Client: The target is ribonuclease VapC from bacteria, and the binder is a nanobody. VapC proteins are typically the RNA-cutting toxins of toxin-antitoxin pairs.

Target sequence: MRKQGRSLPDTNAIVRYLVSDDPALHAKAKDFFDEVKRGDIKAVILESVVAECIYVLTKIYKVPRDKAAESLTNLLHYRGIANDDRQELIRALSLFSERGIDIVDCILYAKATAVAGDRLFTFDGDLQKLLKRAKSTEQVN

Starting nanobody sequence: EVQLVESGGGLVQAGGSLRLSCVASGITIGSNVMAWYRQPPGNERDWVATIFGDATSYADSVKGRFTVSRDNAKNTLYLQMNSLEPEDTATYYCWDPFNNIWGQGTLVTVSS

Folding the sequences together gives this model.
């Protein structure tokens, strides 16, 4: 039995796909991500690549945070996305869109709260406040 | 070949308005990320505004005064500049990040 490989698109491939809808300029990236969208190929977008894409879009291109987060969230919903951490990344992007918190901290928060008993070690006051709120909400069950 | 050509610069008194145009050829602007930068005399280029689809963002120094927009029928990016101040004096450039192409720039001079 032959195992189907997974594709690992890099930051440049994803950013090129997201920032232009001109078919002449991004045809190869479009073809690849259309196959991922349909589920014809499997792709994993590493959390480090998600963080780098957010950096390029928001810090280099100055795209608004909510638009950057929306674009990557839509991509992560493609049928061929095979990330084990897909839901954590989507939650991180939602938090990034809503707050002035750095994307790496959003990912840390989403992963720390995904499994009961996992803990975040941080000196960041904003993250500590978010963790206290999440704990209070979770106590209601 | 991809080219960006700015126009609409000139001399204007403080409090006045100008609209800059950036006409693209060799690409379709569409919903692409496009930006405006400016270079004050003797200084580095500073970011002014970005547009991506319908989303826009602005440098703090121009918020509420400048508006970036596009007209896809004319394949043109605009920068509407209102309530101009002498500190807005600069050469204004449009930028296509995807191709890393800049226009030639258009000079805006704001006098007291």
């Amino acid at each position: 039995m032959r195992k189907q490989g997974r594709s690992l698109p890099d930051t440049n491939a994803i950013v090129r796909y997201l920032v232009s809808d001109d078919p002449a300029l991004h045809a190869k990236a479009k073809d690849f991500f259309d196959e991922v969208k349909r589920g014809d190929i499997k792709a994993v977008i590493l959390e480090s690549v998600v963080a780098e894409c957010i950096y390029v879009l928001t810090k280099i291109y100055k795209v608004p945070r909510d638009k950057a987060a929306e674009s990557l969230t839509n991509l992560l919903h493609y049928r061929g996305i095979a990330n084990d951490d897909r839901q954590e990344l989507i939650r991180a992007l939602s938090l990034f869109s809503e707050r002035g918190i750095d994307i790496v901290d959003c990912i840390l928060y989403a992963k720390a709260t995904a499994v009961a008993g996992d803990r975040l070690f941080t000196f960041d006051g904003d993250l500590q406040k978010l963790l206290k709120r999440a704990k209070s909400t979770e106590q209601v069950n | 070949e991809v080219q960006l050509v700015e126009s609409g610069g000139g001399l204007v008194q403080a409090g006045g308005s100008l609209r800059l145009s950036c006409v693209a050829s060799g690409i379709t602007i569409g919903s692409n990320v496009m930006a405006w930068y400016r270079q004050p005399p003797g200084n580095e280029r500073d970011w002014v505004a970005t547009i991506f689809g319908d989303a826009t963002s602005y440098a703090d120094s121009v918020k509420g005064r400048f508006t970036v927009s596009r007209d896809n029928a004319k394949n043109t990016l605009y920068l509407q500049m209102n309530s101009l101040e002498p500190e807005d004096t600069a050469t204004y450039y449009c930028w296509d990040p995807f191709n890393n192409i800049w226009g030639q720039g258009t000079l805006v001079t704001v006098s007291s």

How does the starting design sit?

Consultant: Residues are numbered sequentially along each chain. All three CDRs touch the target. In CDR1, the binder's I27 meets the target's L25, the backbone of T28 hydrogen-bonds to D22, S31 and N32 bond around S20 and D21, and V33 pairs backbone to backbone with V19 while its side chain rests on V19 and Y61. In CDR2, T50 and S57 hydrogen-bond to the backbones of the target's Y61 and K62, F52 lies among L18, V19, V63 and K67, and A55 meets P64 and K67. Framework W47 covers K62. In CDR3, W95 and P97 sit against Y61, and F98 reaches R16, S20, L25 and H26.

Client: How far can these statements be trusted?

Consultant: The structures and the effects on binding are presumably sensible estimates from a structure prediction model; none of them has been measured.

Client: The first step pairs V33I in CDR1 with F98G in CDR3. What happens?

Consultant: V33 touches the target's V19 and Y61, and F98 covers R16, S20, L25 and H26. The pair is predicted to be neutral, so the incumbent stays as it is. I33 keeps the old contacts and adds V63, while G98 only grazes V19, and the backbone bond from S31 to D21 disappears. Perhaps the slightly larger aliphatic side chain offsets part of what the lost ring gave, but the two effects can't be separated.

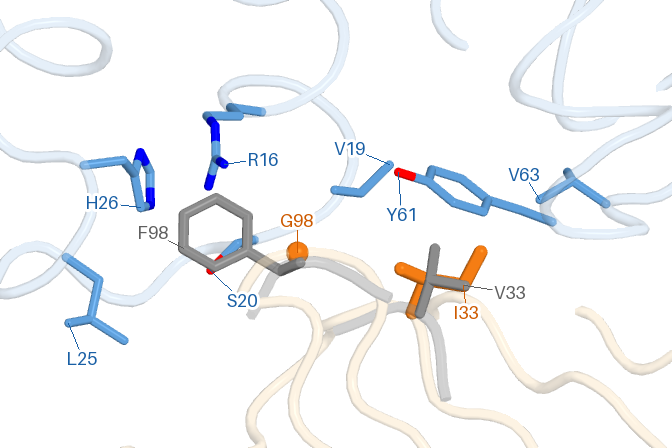
Close-up of V33I and F98G, with the old side chains in gray, the new ones in orange and the target's R16, V19, S20, L25, H26, Y61 and V63 in blue. The close-ups each come from a single predicted structure, whose polar contacts are dashed; the description keeps to bonds found in a majority of the models.

Client: The next step changes the same two positions differently: V33F with F98M.

Consultant: The starting contacts are again V19 and Y61 for V33, and R16, S20, L25 and H26 for F98. This version is predicted to be severely damaging and is set aside. The model no longer places the nanobody with confidence, so there are no new contacts to read. Phenylalanine is much bulkier than valine and may not fit where V33 sits, though F98M could share the blame.

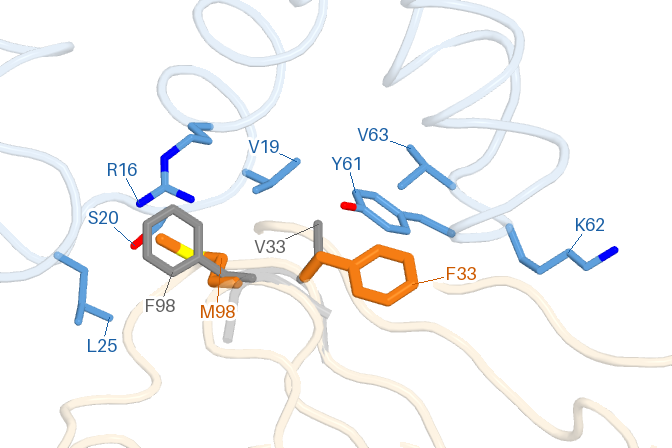
V33F and F98M laid onto the earlier design's pose, near the target's R16, V19, S20, L25, Y61, K62 and V63.

Client: Now T50K in CDR2, together with F98Y in CDR3.

Consultant: The side chain of T50 hydrogen-bonds to the backbone of the target's Y61 and rests on K62; F98 has the contacts already described. The double replacement makes a far poorer predicted binder, and the incumbent is kept. Its placement on the target is uncertain too. One plausible reason is charge: K50 would put a positive side chain beside the target's positive K62. F98Y is the milder change, but it isn't tested alone.

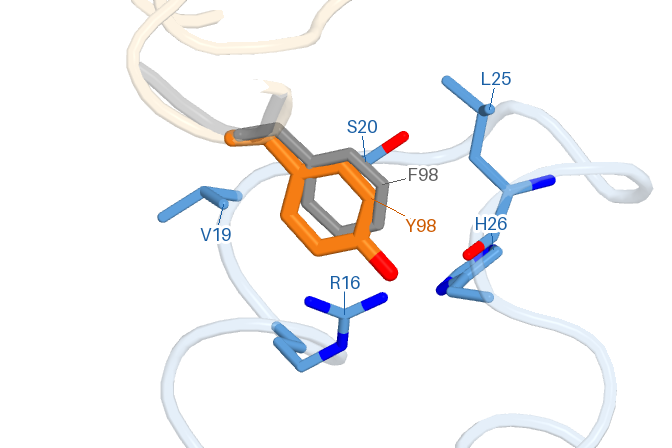
F98Y laid onto the earlier design's pose, with the target's R16, V19, S20, L25 and H26.

Client: What about S57N in CDR2 with P97A in CDR3?

Consultant: S57 hydrogen-bonds through its side chain to the backbone of K62 and touches P64, while P97 sits against Y61. Together the replacements are predicted to be advantageous, and both are carried into the new incumbent. Yet N57 and A97 keep the same contacts as the residues they replace, and F52 even loses its touch on V19. The contacts therefore don't explain the gain, nor show which replacement brings it.

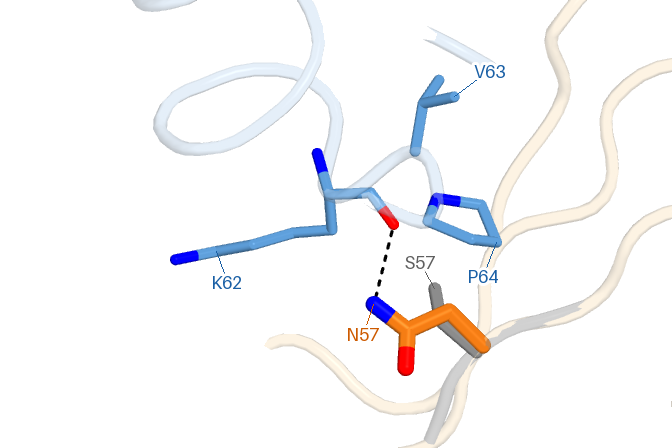
Close-up of S57N beside the target's K62, V63 and P64.

Client: The next step is a single replacement in CDR1, S31A.

Consultant: S31 bonds to the target's D21 twice, once through its backbone and once through its side chain. Removing the side chain's share is predicted to be tolerated, with no real change in rank, so the incumbent keeps S31. A31 still makes the backbone bond. That suggests the serine side chain's own bond adds little here.

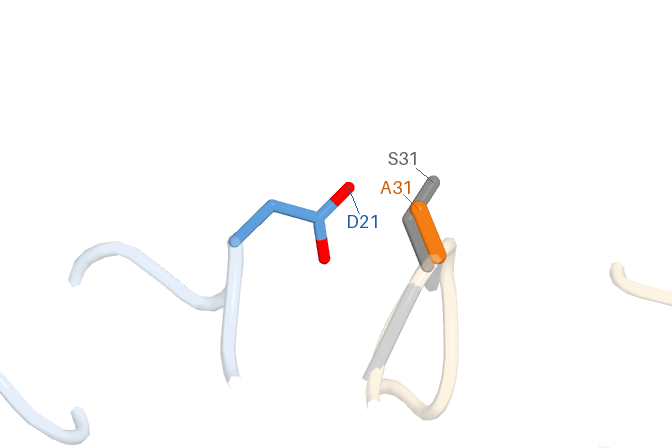
Close-up of S31A at the target's D21.

Client: Then N99Y, near the end of CDR3?

Consultant: N99 lies close to the target's L25 without making much of it. The replacement yields a better predicted binder and becomes part of the incumbent. Y99 now lies firmly against L25. Since this is a lone change, the gain belongs to it, and the likely reason is that a large aromatic ring covers a greasy leucine better than a small polar side chain does.

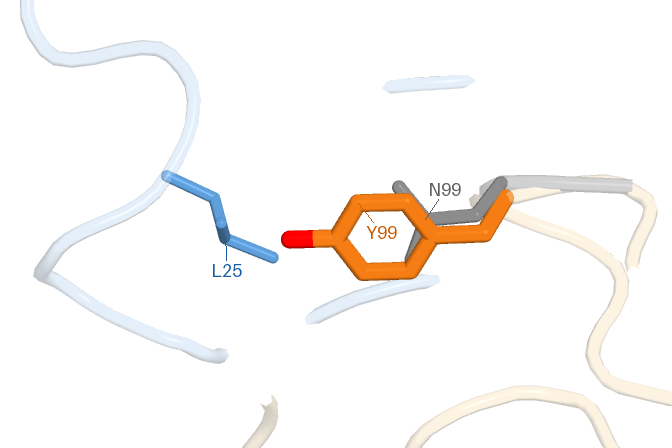
Close-up of N99Y beside the target's L25.

Client: The next replacement looks tiny: T50S in CDR2.

Consultant: In the current incumbent, T50 bonds to the backbone of Y61 and touches both K62 and V63. Small as it is, the change is predicted to be highly damaging, and T50 stays. The model loses its confident placement of the nanobody. Serine could in principle still hydrogen-bond, so the missing methyl group, which could rest on K62 and V63, is the likelier loss. Even so, the size of the drop is more than the contacts explain.

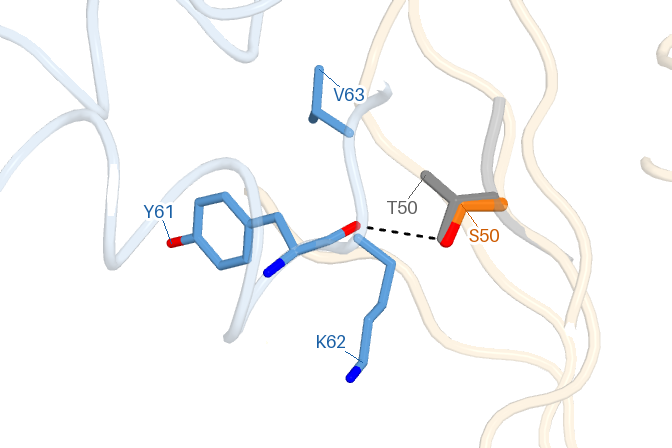
Close-up of T50S near the target's Y61, K62 and V63.

Client: And F52S, also in CDR2?

Consultant: F52 lies against the target's L18, V63 and K67. Replacing it gives a far poorer predicted binder, so the incumbent is unchanged. The nanobody is modelled in a different pose, where S52 merely comes near the target's S97. The inference is that the ring helps hold the original pose, because serine is too small and polar to fill the same apolar space.

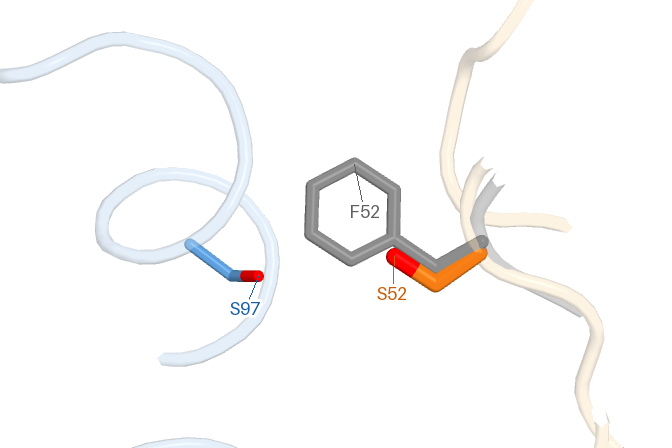
F52S in its new pose, with the old binder laid onto it and the target's S97 drawn.

Client: The next step combines S31N in CDR1 with F98G in CDR3. F98G has appeared before, alongside V33I.

Consultant: S31 still bonds to D21 through backbone and side chain. F98 now touches R16, V19, S20, L25 and H26, and its backbone bonds to R16. This time the pair is predicted to be advantageous, and both replacements join the incumbent. N31 keeps both bonds to D21, while G98 only skims V19, S20, L25 and H26. Elsewhere, I27 and Y99 now meet D22, and A97 meets V19. Perhaps the small glycine lets neighbouring residues settle closer, but S31N may contribute as well.

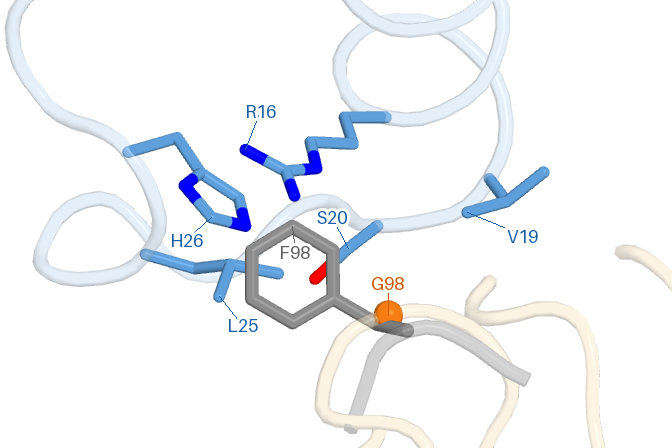
Close-up of F98G near the target's R16, V19, S20, L25 and H26.

Client: What if CDR3 becomes bulkier again, with A97Y and G98F?

Consultant: A97 touches the target's V19 and Y61, and G98 has only those light contacts. The pair makes a poorer predicted binder, so A97 and G98 remain. Y97 keeps Y61 but loses V19. F98 regains R16, V19, S20 and L25, yet I27 lets go of D22 and W95 lets go of Y61. The added bulk probably disturbs its neighbours, and the data don't say which ring matters more.

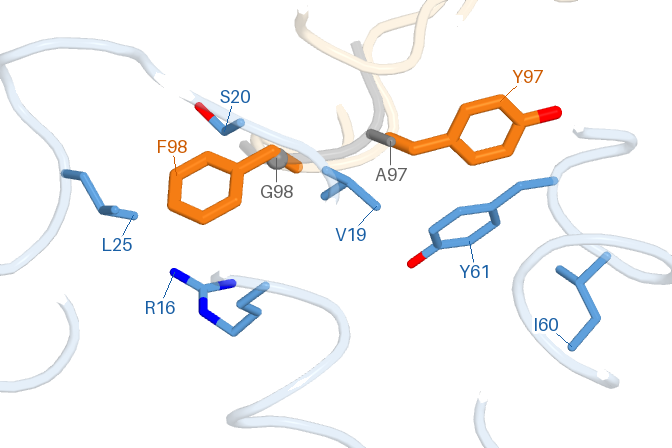
Close-up of A97Y and G98F with the target's R16, V19, S20, L25, I60 and Y61.

Client: Next come G30D in CDR1 and F52N in CDR2.

Consultant: G30 sits near the target's D21 with little contact, and F52 now rests on V63 and K67. The combination is predicted to be severely damaging and is dropped. No reliable pose emerges. D30 would bring a negative charge towards the negative D21, and N52 would swap an apolar ring for a polar side chain. Either could hurt, though F52S has already shown that losing this ring alone is costly.

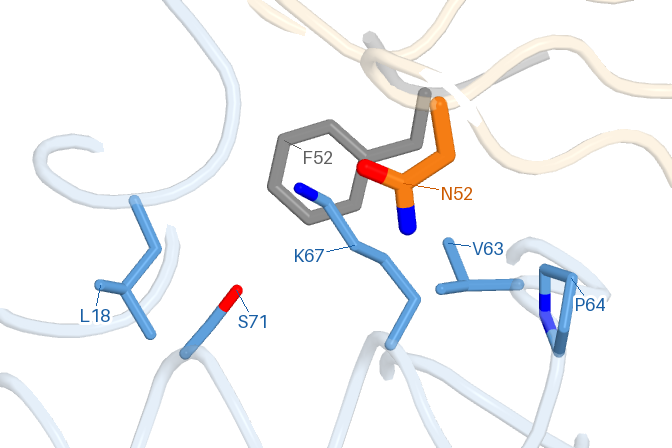
F52N laid onto the earlier design's pose, near the target's L18, V63, P64, K67 and S71.

Client: And F52Q in CDR2 with A97V in CDR3?

Consultant: F52 rests on V63 and K67, and A97 on V19 and Y61. This is another far poorer predicted binder, and the incumbent holds. Once more the model can't place the nanobody confidently. Glutamine is longer than serine or asparagine but still polar, so length alone doesn't seem to replace the ring. What A97V contributes remains unknown.

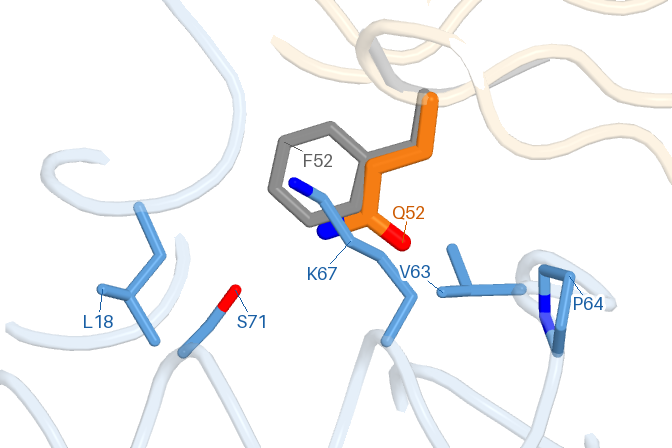
F52Q laid onto the earlier design's pose, near the target's L18, V63, P64, K67 and S71.

Client: Staying in CDR3, the next step is G98V with Y99F.

Consultant: G98 has only light contacts, while Y99 touches L25 and D22 and also hydrogen-bonds to D22. The pair is predicted to be strongly damaging, so G98 and Y99 stay. V98 gains V19, S20 and L25, and N31 now rests on D21. F99 keeps L25 but loses D22 altogether, and the contacts of I27 with D22, N32 with S20 and A97 with V19 go too. Phenylalanine has no hydroxyl to bond with D22, which may be part of the reason, but G98V is not separated from it.

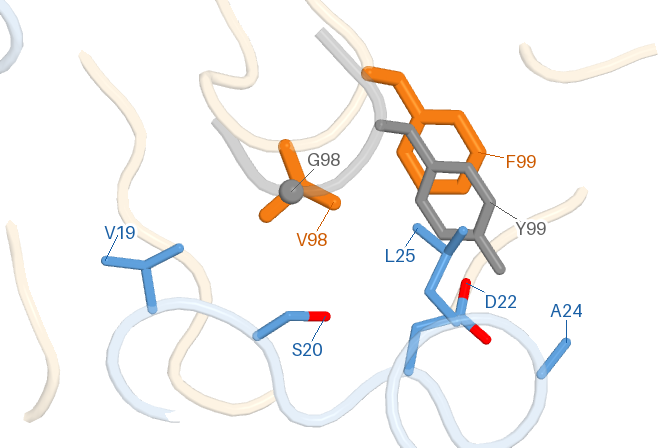
Close-up of G98V and Y99F with the target's V19, S20, D22, A24 and L25.

Client: Now a charge in CDR1: N31R.

Consultant: N31 bonds to the target's D21 through both backbone and side chain. The replacement is predicted to be neutral, and N31 is retained. R31 keeps the backbone bond and forms a salt bridge with D21, as opposite charges would suggest. However, the neighbouring N32 loses its hydrogen bond to S20, which may cancel the benefit.

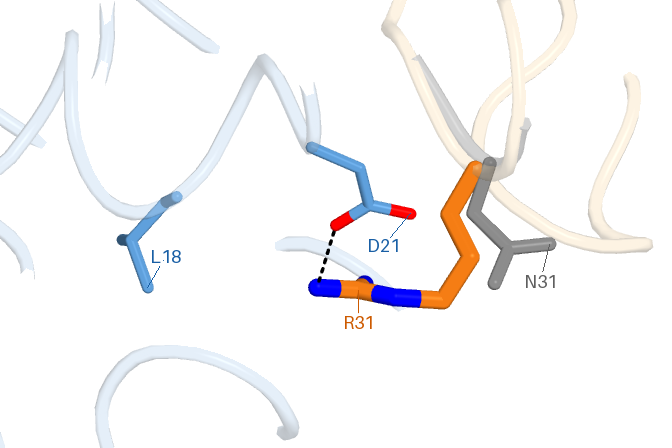
Close-up of N31R near the target's L18 and D21.

Client: N57S reverses one earlier replacement in CDR2. Does that matter?

Consultant: N57 bonds to the backbone of K62 and touches P64. Going back to serine is predicted to be tolerated, with about the same rank, so the incumbent keeps N57. S57 makes the same two contacts, although N32 again loses its bond to S20. Both side chains are small and polar, which fits their similar behaviour. It also hints that S57N was not the main source of the earlier gain, but the background has changed since then.

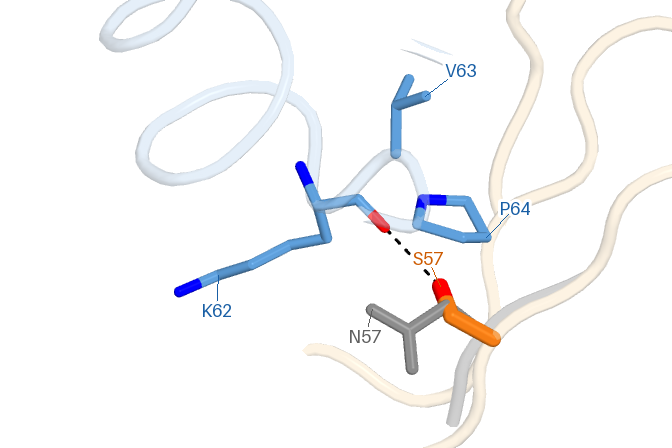
Close-up of N57S beside the target's K62, V63 and P64.

Client: The last step joins I27V in CDR1 with T50D in CDR2.

Consultant: I27 touches the target's D22, and T50 bonds to the backbone of Y61 while resting on K62 and V63. The result is a far poorer predicted binder, and neither replacement is kept. The pose is no longer confident. An acid near K62 might seem attractive, but D50 would also set a charge against the apolar V63. I27V is a gentle change, though its share can't be ruled out.

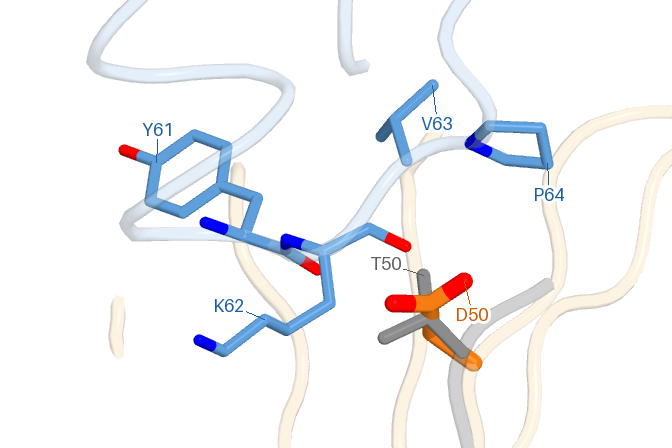
T50D laid onto the earlier design's pose, near the target's Y61, K62, V63 and P64.

Client: So which design stands at the end?

Consultant: The best is the incumbent carrying S31N, S57N, P97A, F98G and N99Y. It is predicted to be a far better binder than the starting design, with a confident modelled interface.

Final nanobody sequence: EVQLVESGGGLVQAGGSLRLSCVASGITIGNNVMAWYRQPPGNERDWVATIFGDATNYADSVKGRFTVSRDNAKNTLYLQMNSLEPEDTATYYCWDAGYNIWGQGTLVTVSS

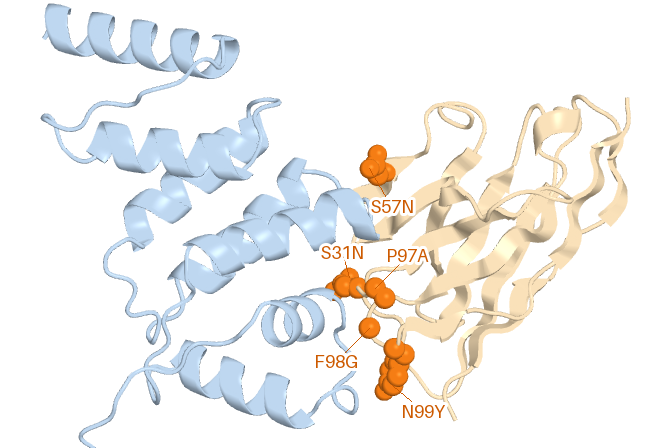
The whole final complex, with the target in pale blue, the binder in pale orange and the side chains that differ from the start as orange spheres.

Client: What does this target want from a binder?

Consultant: The predictions favor holding two neighbouring patches at once. Around the target's Y61, K62, V63 and K67, CDR2 carries the load. Position 52 wants an aromatic ring: serine alone is far worse, and asparagine and glutamine fail in pairs. Position 50 wants threonine, since serine alone fails badly, as do lysine and aspartate in pairs. Position 57 accepts serine or asparagine, both reaching the backbone of K62.

Around V19, S20, D21, D22 and L25, CDR1 and CDR3 share the work. Position 99 favors tyrosine, which covers L25 and can bond to D22; phenylalanine does poorly there, though only alongside G98V. Position 31 is forgiving, as its backbone bond to D21 survives every replacement tried. Position 33 seems to accept a modest aliphatic side chain, while phenylalanine is doubtful.

At positions 97 and 98, small residues look safest. Alanine and glycine both arrive in favorable pairs, and every later pair that enlarges either one is worse, though none isolates the cause. What to avoid, then, is polar side chains at 52, any of the tested substitutes at 50, and extra bulk in the middle of CDR3. More contacts at one position don't guarantee a better predicted binder if the neighbours lose theirs.